Minibinder variants against a Flavobacteriales molybdenum transporter

The target is a molybdenum transporter from Flavobacteriales.

Target sequence: MNYKIKSRIWIEGTNGTYLAEGRITLLKEIMITGSISSAAKKMKMSYKKAWEIIDGMNKEAKNPVVIRVSGGKGGGGTQVTDEGIKMIKLFESLNKKCQQYLDKELKKVVF

Starting binder sequence: MDVLDKFLLLLDKLGDDEENKKLVKEAIKEAKTKNDKKYVLWMMIDLFGKKATDETKKRFDEIGKEYFN

Predicted complex (target, then binder):
Amino acid sequence: MNYKIKSRIWIEGTNGTYLAEGRITLLKEIMITGSISSAAKKMKMSYKKAWEIIDGMNKEAKNPVVIRVSGGKGGGGTQVTDEGIKMIKLFESLNKKCQQYLDKELKKVVF
Amino acid sequence: MDVLDKFLLLLDKLGDDEENKKLVKEAIKEAKTKNDKKYVLWMMIDLFGKKATDETKKRFDEIGKEYFN
């Protein structure tokens, strides 16, 4: 019988969650669409919820991860910044390392 | 003039997407804090900014700088 271990991590900031799987997915969808509303729709999330997530991340961040733009390519009013791209890479790297560690440890377990 | 009144005036000049206009009007009605008002601006730009005239886009930028940085 082959077992598989699943994990979920998130990073807390000073006043709440900063980064999490769902938040990274939202950033990626904004990168693709240039729009919070389009990203929220794809994720079946209300616009207000999506915006509150973005606003919360910006408050926890050293520099804004998403900024407002008035006429960028793709037609949307929002853009993921270089800081936002860096945070996506950082979170995915940490998540991957965590999963790799757990996969390795699971092989040592006797059921 | 309160920033919410400016939002209502701009909304009247925007296209004919009545569903999205209704969403914005509800957000304006419920807005109480500065952060709520910031949310309304982001919503308007996100929903309408692509099709807005250059004049309206400039007005969004002016309001953002004046009230929210």
């Amino acid at each position: 019988m082959n077992y598989k271990i699943k994990s979920r991590i998130w990073i807390e900031g000073t006043n709440g969650t900063y980064l999490a799987e769902g938040r990274i997915t939202l950033l990626k969808e904004i990168m693709i669409t240039g729009s919070i509303s389009s990203a929220a729709k794809k994720m079946k999330m209300s616009y207000k919820k999506a915006w509150e997530i973005i606003d919360g991340m910006n408050k926890e961040a050293k520099n804004p991860v998403v900024i407002r733009v008035s006429g960028g390519k793709g037609g949307g009013g929002t853009q993921v910044t270089d800081e936002g791209i860096k945070m996506i890479k950082l979170f995915e790297s940490l998540n991957k390392k965590c999963q790799q560690y757990l996969d390795k440890e699971l092989k040592k377990v006797v059921f | 003039m309160d920033v919410l009144d400016k939002f209502l005036l701009l909304l009247d000049k925007l296209g004919d997407d009545e569903e999205n206009k209704k969403l914005v009007k509800e957000a304006i009605k419920e807005a109480k804090t500065k952060n709520d008002k910031k949310y309304v601006l982001w919503m308007m730009i996100d929903l309408f900014g692509k099709k807005a005239t250059d004049e309206t886009k400039k007005r969004f930028d002016e309001i953002g700088k004046e009230y929210f940085n």

All structures and binding outcomes described here are computed predictions, not measurements.

The first variant changes binder lysine 50 to asparagine. Predicted binding is essentially unaffected, and the starting design remains the parent sequence. Either side chain at this loop position rests against target Gly75, which suggests that the contact needs no positive charge.

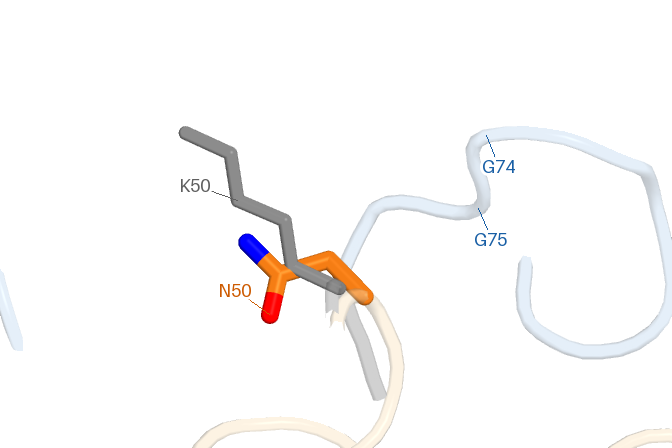
Lysine 50 to asparagine beside target Gly74 and Gly75, with the old side chain in gray, the new one in orange and target residues in blue. Dashes in these pictures mark polar contacts in a single prediction; the description keeps to bonds found in a majority of the models.

If the binder takes tyrosine 39 to histidine and methionine 43 to phenylalanine, it is expected to bind about as strongly as the parent sequence. Both positions lie in helix 3. His39 meets target Tyr47, Lys48 and Trp51 as the tyrosine does, while Phe43 stays against Tyr47 and adds a backbone hydrogen bond to it. Neither substitution is kept.

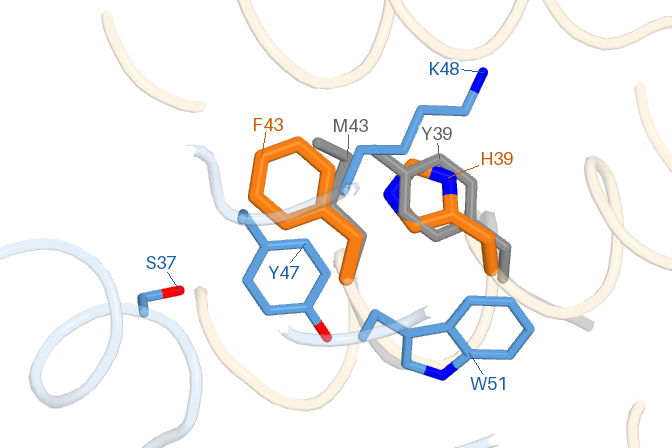
Tyrosine 39 to histidine and methionine 43 to phenylalanine, with target Ser37, Tyr47, Lys48 and Trp51.

For tryptophan 42 to histidine with aspartate 46 to serine, the predicted effect on binding is unfavorable. In helix 3 of the parent sequence, Trp42 lies against target Ile36, Trp51, Val66, Ile67, Arg68 and Thr78, and Asp46 hydrogen-bonds to target Ser35, Ser37 and the backbone of Ile36 and Ser37. Smaller side chains probably cannot maintain all this, but the variant cannot be placed reliably on the target. It is dropped.

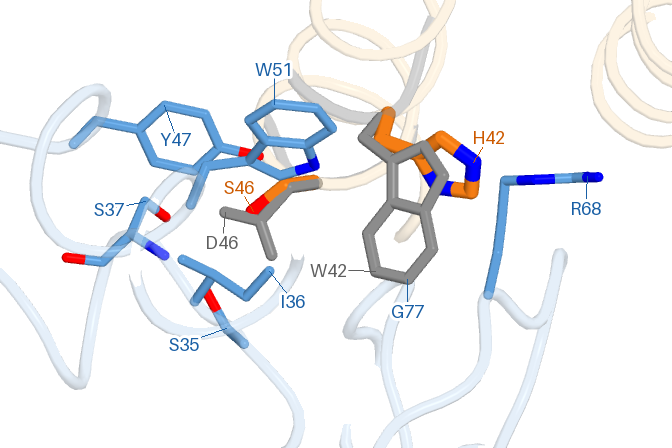
Tryptophan 42 to histidine and aspartate 46 to serine, overlaid on the parent pose near target Ser35, Ile36, Ser37, Trp51 and Arg68.

The variant assessed next changes tyrosine 39 to methionine and tryptophan 42 to methionine, and its modelled binding is on par with that of the parent sequence. Met39 retains the tyrosine's partners, whereas Met42 reaches only target Trp51 and Arg68. Binder Lys38 also loses its salt bridge to target Asp55. The pair is not adopted.

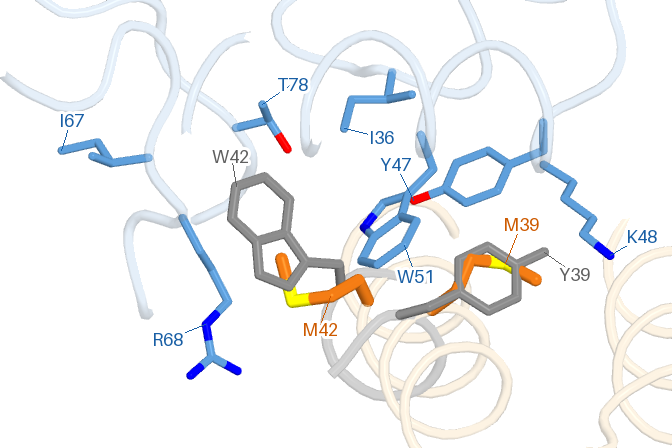
Tyrosine 39 and tryptophan 42 each to methionine, with target residues including Ile36, Tyr47, Trp51 and Arg68.

Here glycine 64 to methionine, in helix 4, is examined. Computed binding is about the same, and the glycine stays. Even the long methionine only grazes target Arg68, so it probably buries little extra surface. A few helix 3 contacts lapse, including that of binder Ile45 with target Gly77.

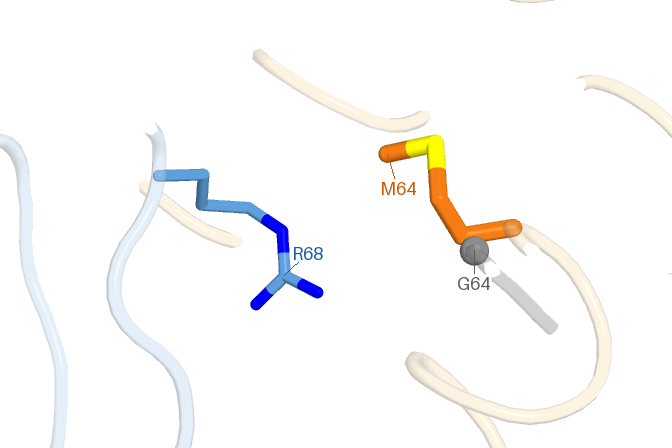
Glycine 64 to methionine, with target Arg68.

If asparagine 35 is changed to serine, the binder is predicted to hold the target about as strongly. Asn35, in helix 3, hydrogen-bonds to target Asp55, while the shorter serine merely brushes target Trp51. That hydrogen bond appears dispensable in this setting. The parent sequence is unchanged.

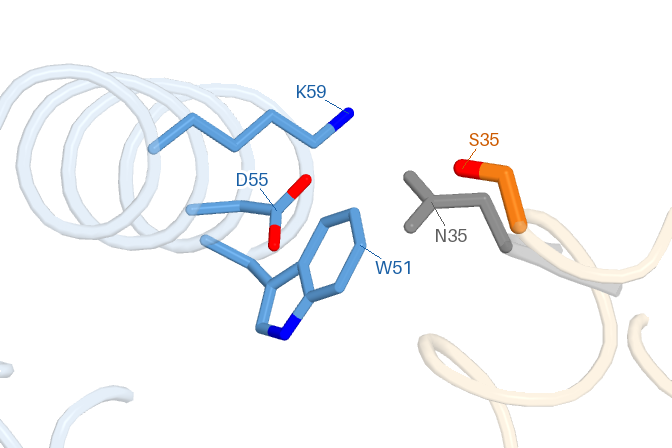
Asparagine 35 to serine, with target Trp51, Asp55 and Lys59.

Lysine 38 to leucine with isoleucine 45 to leucine, both in helix 3, has a roughly neutral predicted effect and is not retained. Leu38 still leans on target Trp51 but cannot form the salt bridge to Asp55. Leu45 keeps target Arg68 and loses Gly77. Nonpolar contact may be enough to make these losses tolerable.

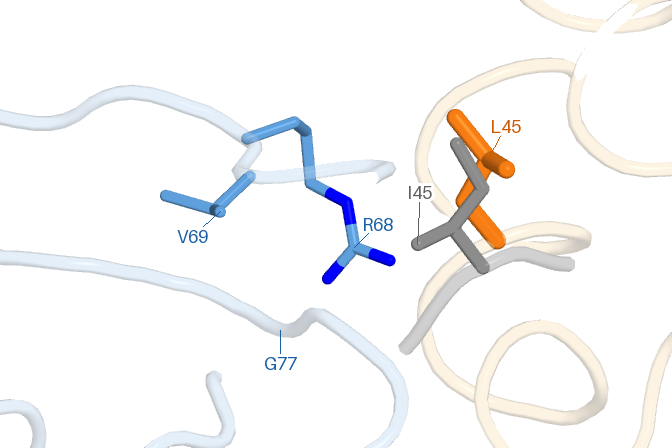
Isoleucine 45 to leucine, with target Arg68, Val69 and Gly77.

Tyrosine 39 to methionine is now assessed alone, and predicted binding is far stronger than that of the parent sequence. The target partners remain Tyr47, Lys48 and Trp51, while binder Asn35 gains contact with Trp51 and binder Leu41 leaves target Arg68. These shifts do not explain so large a gain, though flexible methionine may fit the target's aromatic rings better than a rigid ring does. This variant becomes the parent sequence. It also implies that replacing Trp42 cancelled the benefit in the earlier double methionine variant.

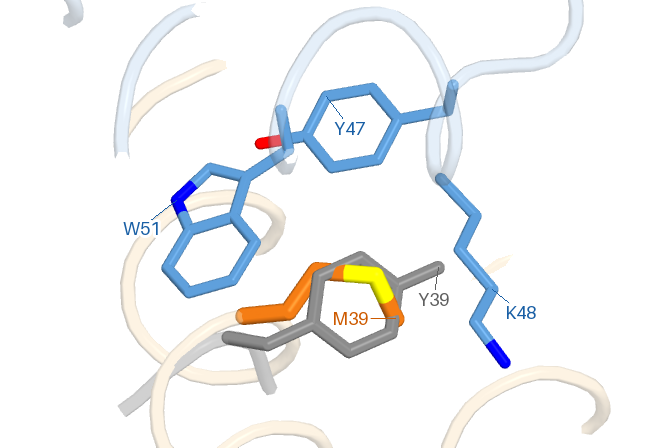
Tyrosine 39 to methionine, with target Tyr47, Lys48 and Trp51.

Here leucine 23 to glutamate, isoleucine 45 to valine and arginine 59 to lysine are examined together. Predicted binding is enhanced, and all three pass into the parent sequence. Val45 preserves the contacts with target Arg68 and Gly77 using a smaller branched side chain, and binder Asp46 now packs against target Thr78. Glu23 in helix 2 comes just within reach of target Tyr47, and position 59 in helix 4 has no lasting target contact before or after. No single substitution can be credited.

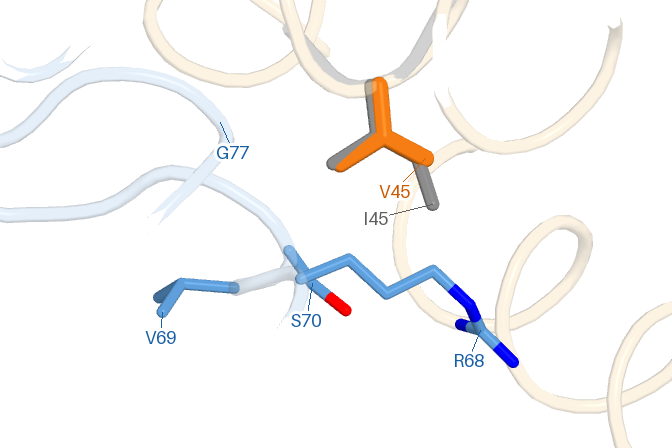
Isoleucine 45 to valine, with target Arg68, Val69, Ser70 and Gly77.

If the binder takes methionine 43 to arginine, aspartate 46 to glutamate and aspartate 61 to serine, it is expected to bind far less strongly. Arg43 retains the contacts with target Tyr47, and Glu46 still hydrogen-bonds around target Ser35 to Ser37. In helix 4, however, Ser61 gives up the aspartate's salt bridge to target Arg68 and hydrogen bond to Ser70, and binder Lys38 loses its bridge to target Asp55. Lost charge pairing may contribute. The variant is discarded.

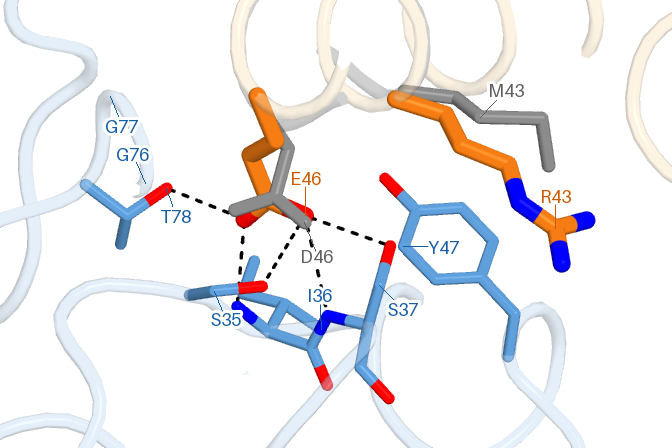
Aspartate 46 to glutamate and methionine 43 to arginine, with target residues including Ser35, Ser37, Tyr47 and Thr78.

For asparagine 35 to tryptophan, valine 45 to glutamate and leucine 47 to lysine, all in helix 3, the computed effect is strongly unfavorable, and none is kept. Trp35 adds contact with target Glu52, Glu45 trades target Gly77 for a salt bridge to Arg68, and Lys47 hydrogen-bonds to target Ser37. Meanwhile binder Lys38 loses its bridge to target Asp55, and the binder Trp42 backbone loses a hydrogen bond to target Tyr47. The new polar contacts may not repay the cost of stripping water from charged groups.

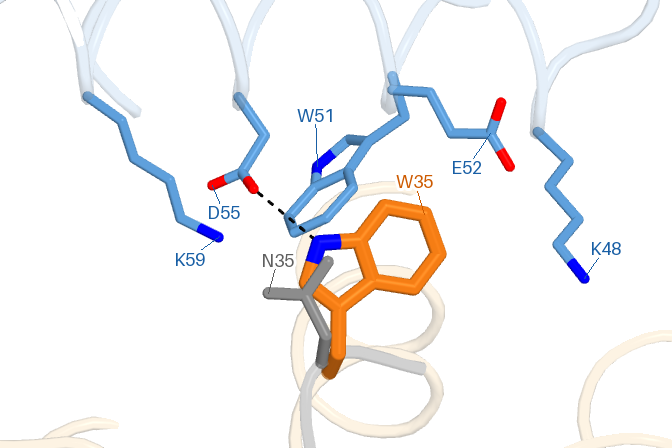
Asparagine 35 to tryptophan, with target Lys48, Trp51, Glu52, Asp55 and Lys59.

The next variant combines asparagine 35 to glutamine with aspartate 46 to leucine, and its predicted binding is far weaker than that of the parent sequence, which stands. No dependable bound arrangement emerges, so the new contacts are unknown. A leucine side chain cannot reproduce the aspartate's hydrogen bonds to target Ser35, Thr78 and the backbone of Ile36 and Ser37. That is a likely cause, although Gln35 may contribute.

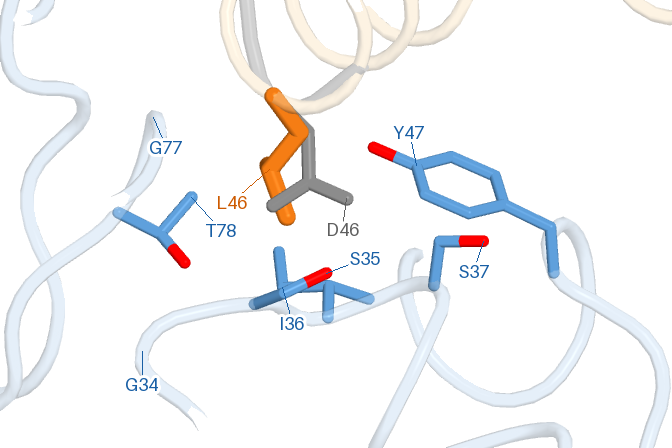
Aspartate 46 to leucine, overlaid on the parent pose near target Ser35, Ile36, Ser37 and Thr78.

Here phenylalanine 60 to glutamine and aspartate 61 to glutamate, in helix 4, are examined. Modelled binding is greatly diminished, and both are dropped. Gln60 loses the phenylalanine's faint contact with target Arg68. Glu61 keeps the hydrogen bond to target Ser70 but not the salt bridge to Arg68. Since the charge is conserved, side-chain length may matter, though removing the phenylalanine could also disturb the binder's own packing.

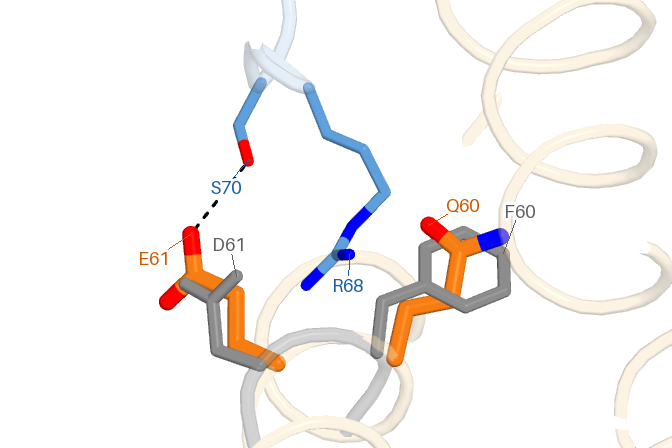
Aspartate 61 to glutamate and phenylalanine 60 to glutamine, with target Arg68 and Ser70.

If tryptophan 42 is changed to glutamate and aspartate 46 to histidine, the binder is predicted to bind far less strongly, and the parent sequence stays. The variant's position on the target is uncertain. Presumably a carboxylate suits the largely nonpolar surface under Trp42 poorly, and histidine is a poor stand-in for aspartate at the target backbone of Ile36 and Ser37.

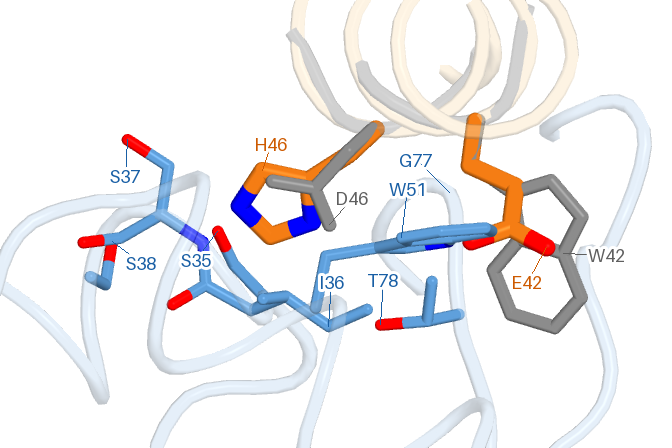
Tryptophan 42 to glutamate and aspartate 46 to histidine, overlaid on the parent pose near target Ser35, Ile36, Ser37 and Trp51.

For asparagine 35 to serine, methionine 39 to histidine and leucine 47 to tyrosine, the predicted effect is unfavorable, and the set is rejected. Ser35 loses the hydrogen bond to target Asp55, His39 keeps the methionine's partners, and Tyr47 on the binder settles against target Ser37 and Tyr47. Serine 35 is neutral in an earlier variant, so the loss of Met39 is a plausible but unisolated cause.

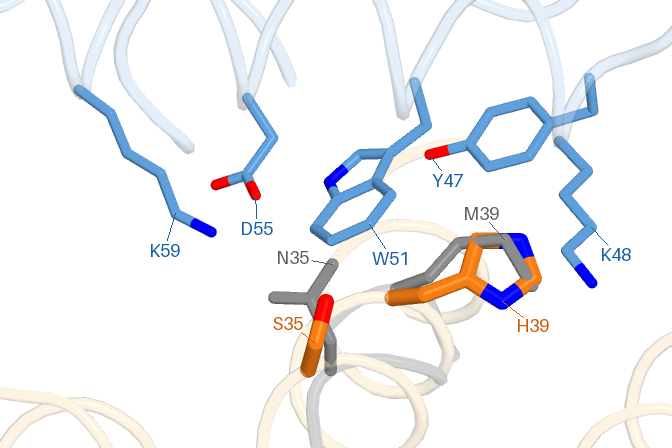
Methionine 39 to histidine and asparagine 35 to serine, with target Tyr47, Lys48, Trp51, Asp55 and Lys59.

The variant assessed here carries methionine 43 to phenylalanine, leucine 47 to phenylalanine and lysine 57 to arginine, and its computed binding is far weaker than that of the parent sequence. Phe43 adds contact with target Ser37, while Phe47 has no stable target partner. In helix 4, Lys57 lies against target Ser70 and Gly71, but arginine only skims that loop. This looser fit may contribute, as may the lost salt bridge from binder Lys38 to target Asp55. Nothing is carried forward.

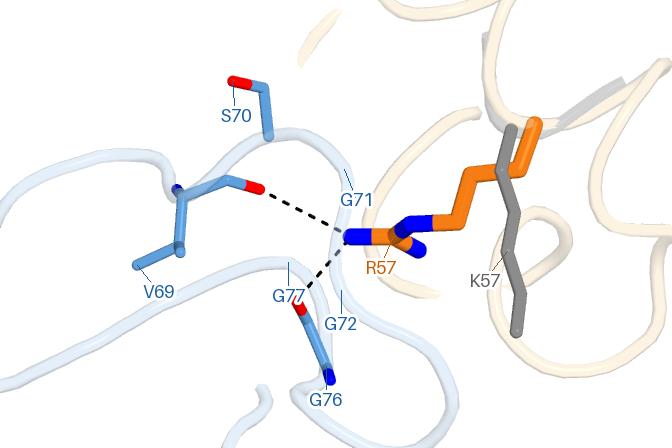
Lysine 57 to arginine, with the old binder overlaid on the new pose near target Ser70, Gly71, Gly72 and Gly76.

Here leucine 9 to glutamate and leucine 41 to methionine are examined. Predicted binding is enhanced, and both join the parent sequence. Position 9 in helix 1 has no persistent target contact either way, and Met41 in helix 3 meets target Arg68 as the leucine does. Elsewhere, binder Gly49 gains a backbone-to-backbone hydrogen bond with target Gly76, and binder Lys57 reaches target Gly72, although some contacts with target Tyr47 and Thr78 lapse. A closer fit to the glycine-rich loop may explain the gain, which cannot be assigned to either substitution.

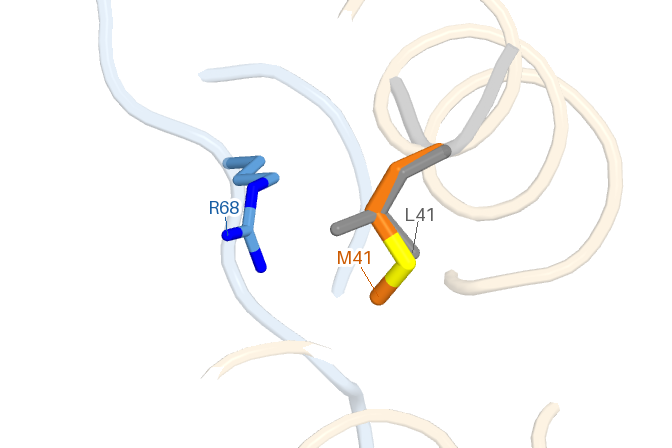
Leucine 41 to methionine, with target Arg68.

If the binder takes leucine 47 to valine and lysine 50 to isoleucine, it is expected to bind far less strongly, so neither is kept. Val47, like leucine, hardly reaches target Ser37. Ile50 sits against target Gly75, where lysine only brushes Gly75 to Gly77. Binder Gly49 loses its hydrogen bond to target Gly76, and binder Lys57 no longer packs against target Ser70 and Gly71. One possibility is that branched isoleucine restricts the binder loop and spoils its fit.

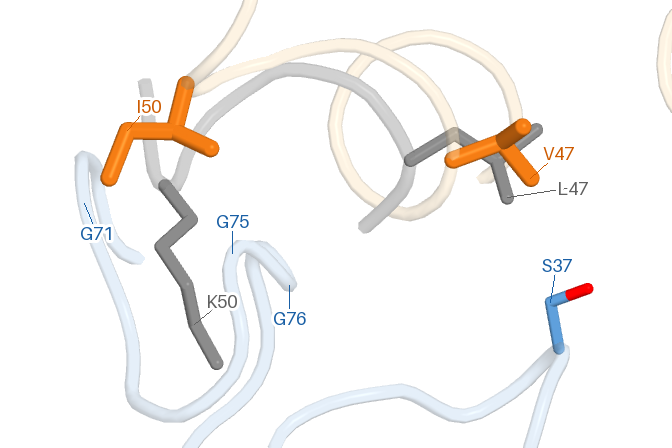
Lysine 50 to isoleucine and leucine 47 to valine, with target Ser37, Gly71, Gly75 and Gly76.

The best design overall differs from the start by Glu9, Glu23, Met39, Met41, Val45 and Lys59. Its interface is modelled with confidence, and its predicted binding is far stronger than that of the starting design.

Final binder sequence: MDVLDKFLELLDKLGDDEENKKEVKEAIKEAKTKNDKKMVMWMMVDLFGKKATDETKKKFDEIGKEYFN

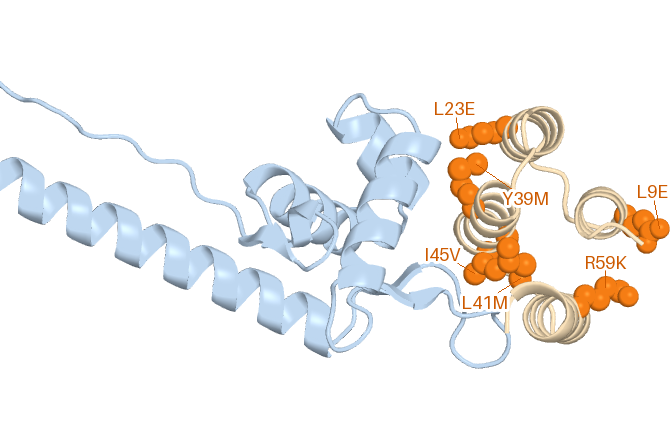
The final complex, with the target in pale blue, the binder in pale orange and side chains that differ from the start as orange spheres.

The predictions favor a binder whose helix 3 carries the interface. Position 39 does best with flexible methionine against target Tyr47, Lys48 and Trp51, the only gain traced to a single substitution. Position 42 favors the broad tryptophan ring against target Trp51 and Val66 to Arg68, and position 46 favors a short carboxylate at the target backbone of Ile36 and Ser37. Moderately sized nonpolar residues, Met41, Met43 and Val45, cover target Arg68, Tyr47 and Gly77. Binder Gly49, Lys57 and Asp61 engage the target loop from Ser70 to Gly76, while the bonds from binder positions 35 and 38 to target Asp55 appear less essential.

The predictions argue against replacing binder Trp42, Asp46 or Asp61, and against disturbing the fit to the glycine-rich loop. Every variant that changes Asp46, Leu47 or Asp61 fares worse, although always alongside other substitutions. Added bulk, new polar contacts and conserved charge are none of them enough to ensure stronger predicted binding.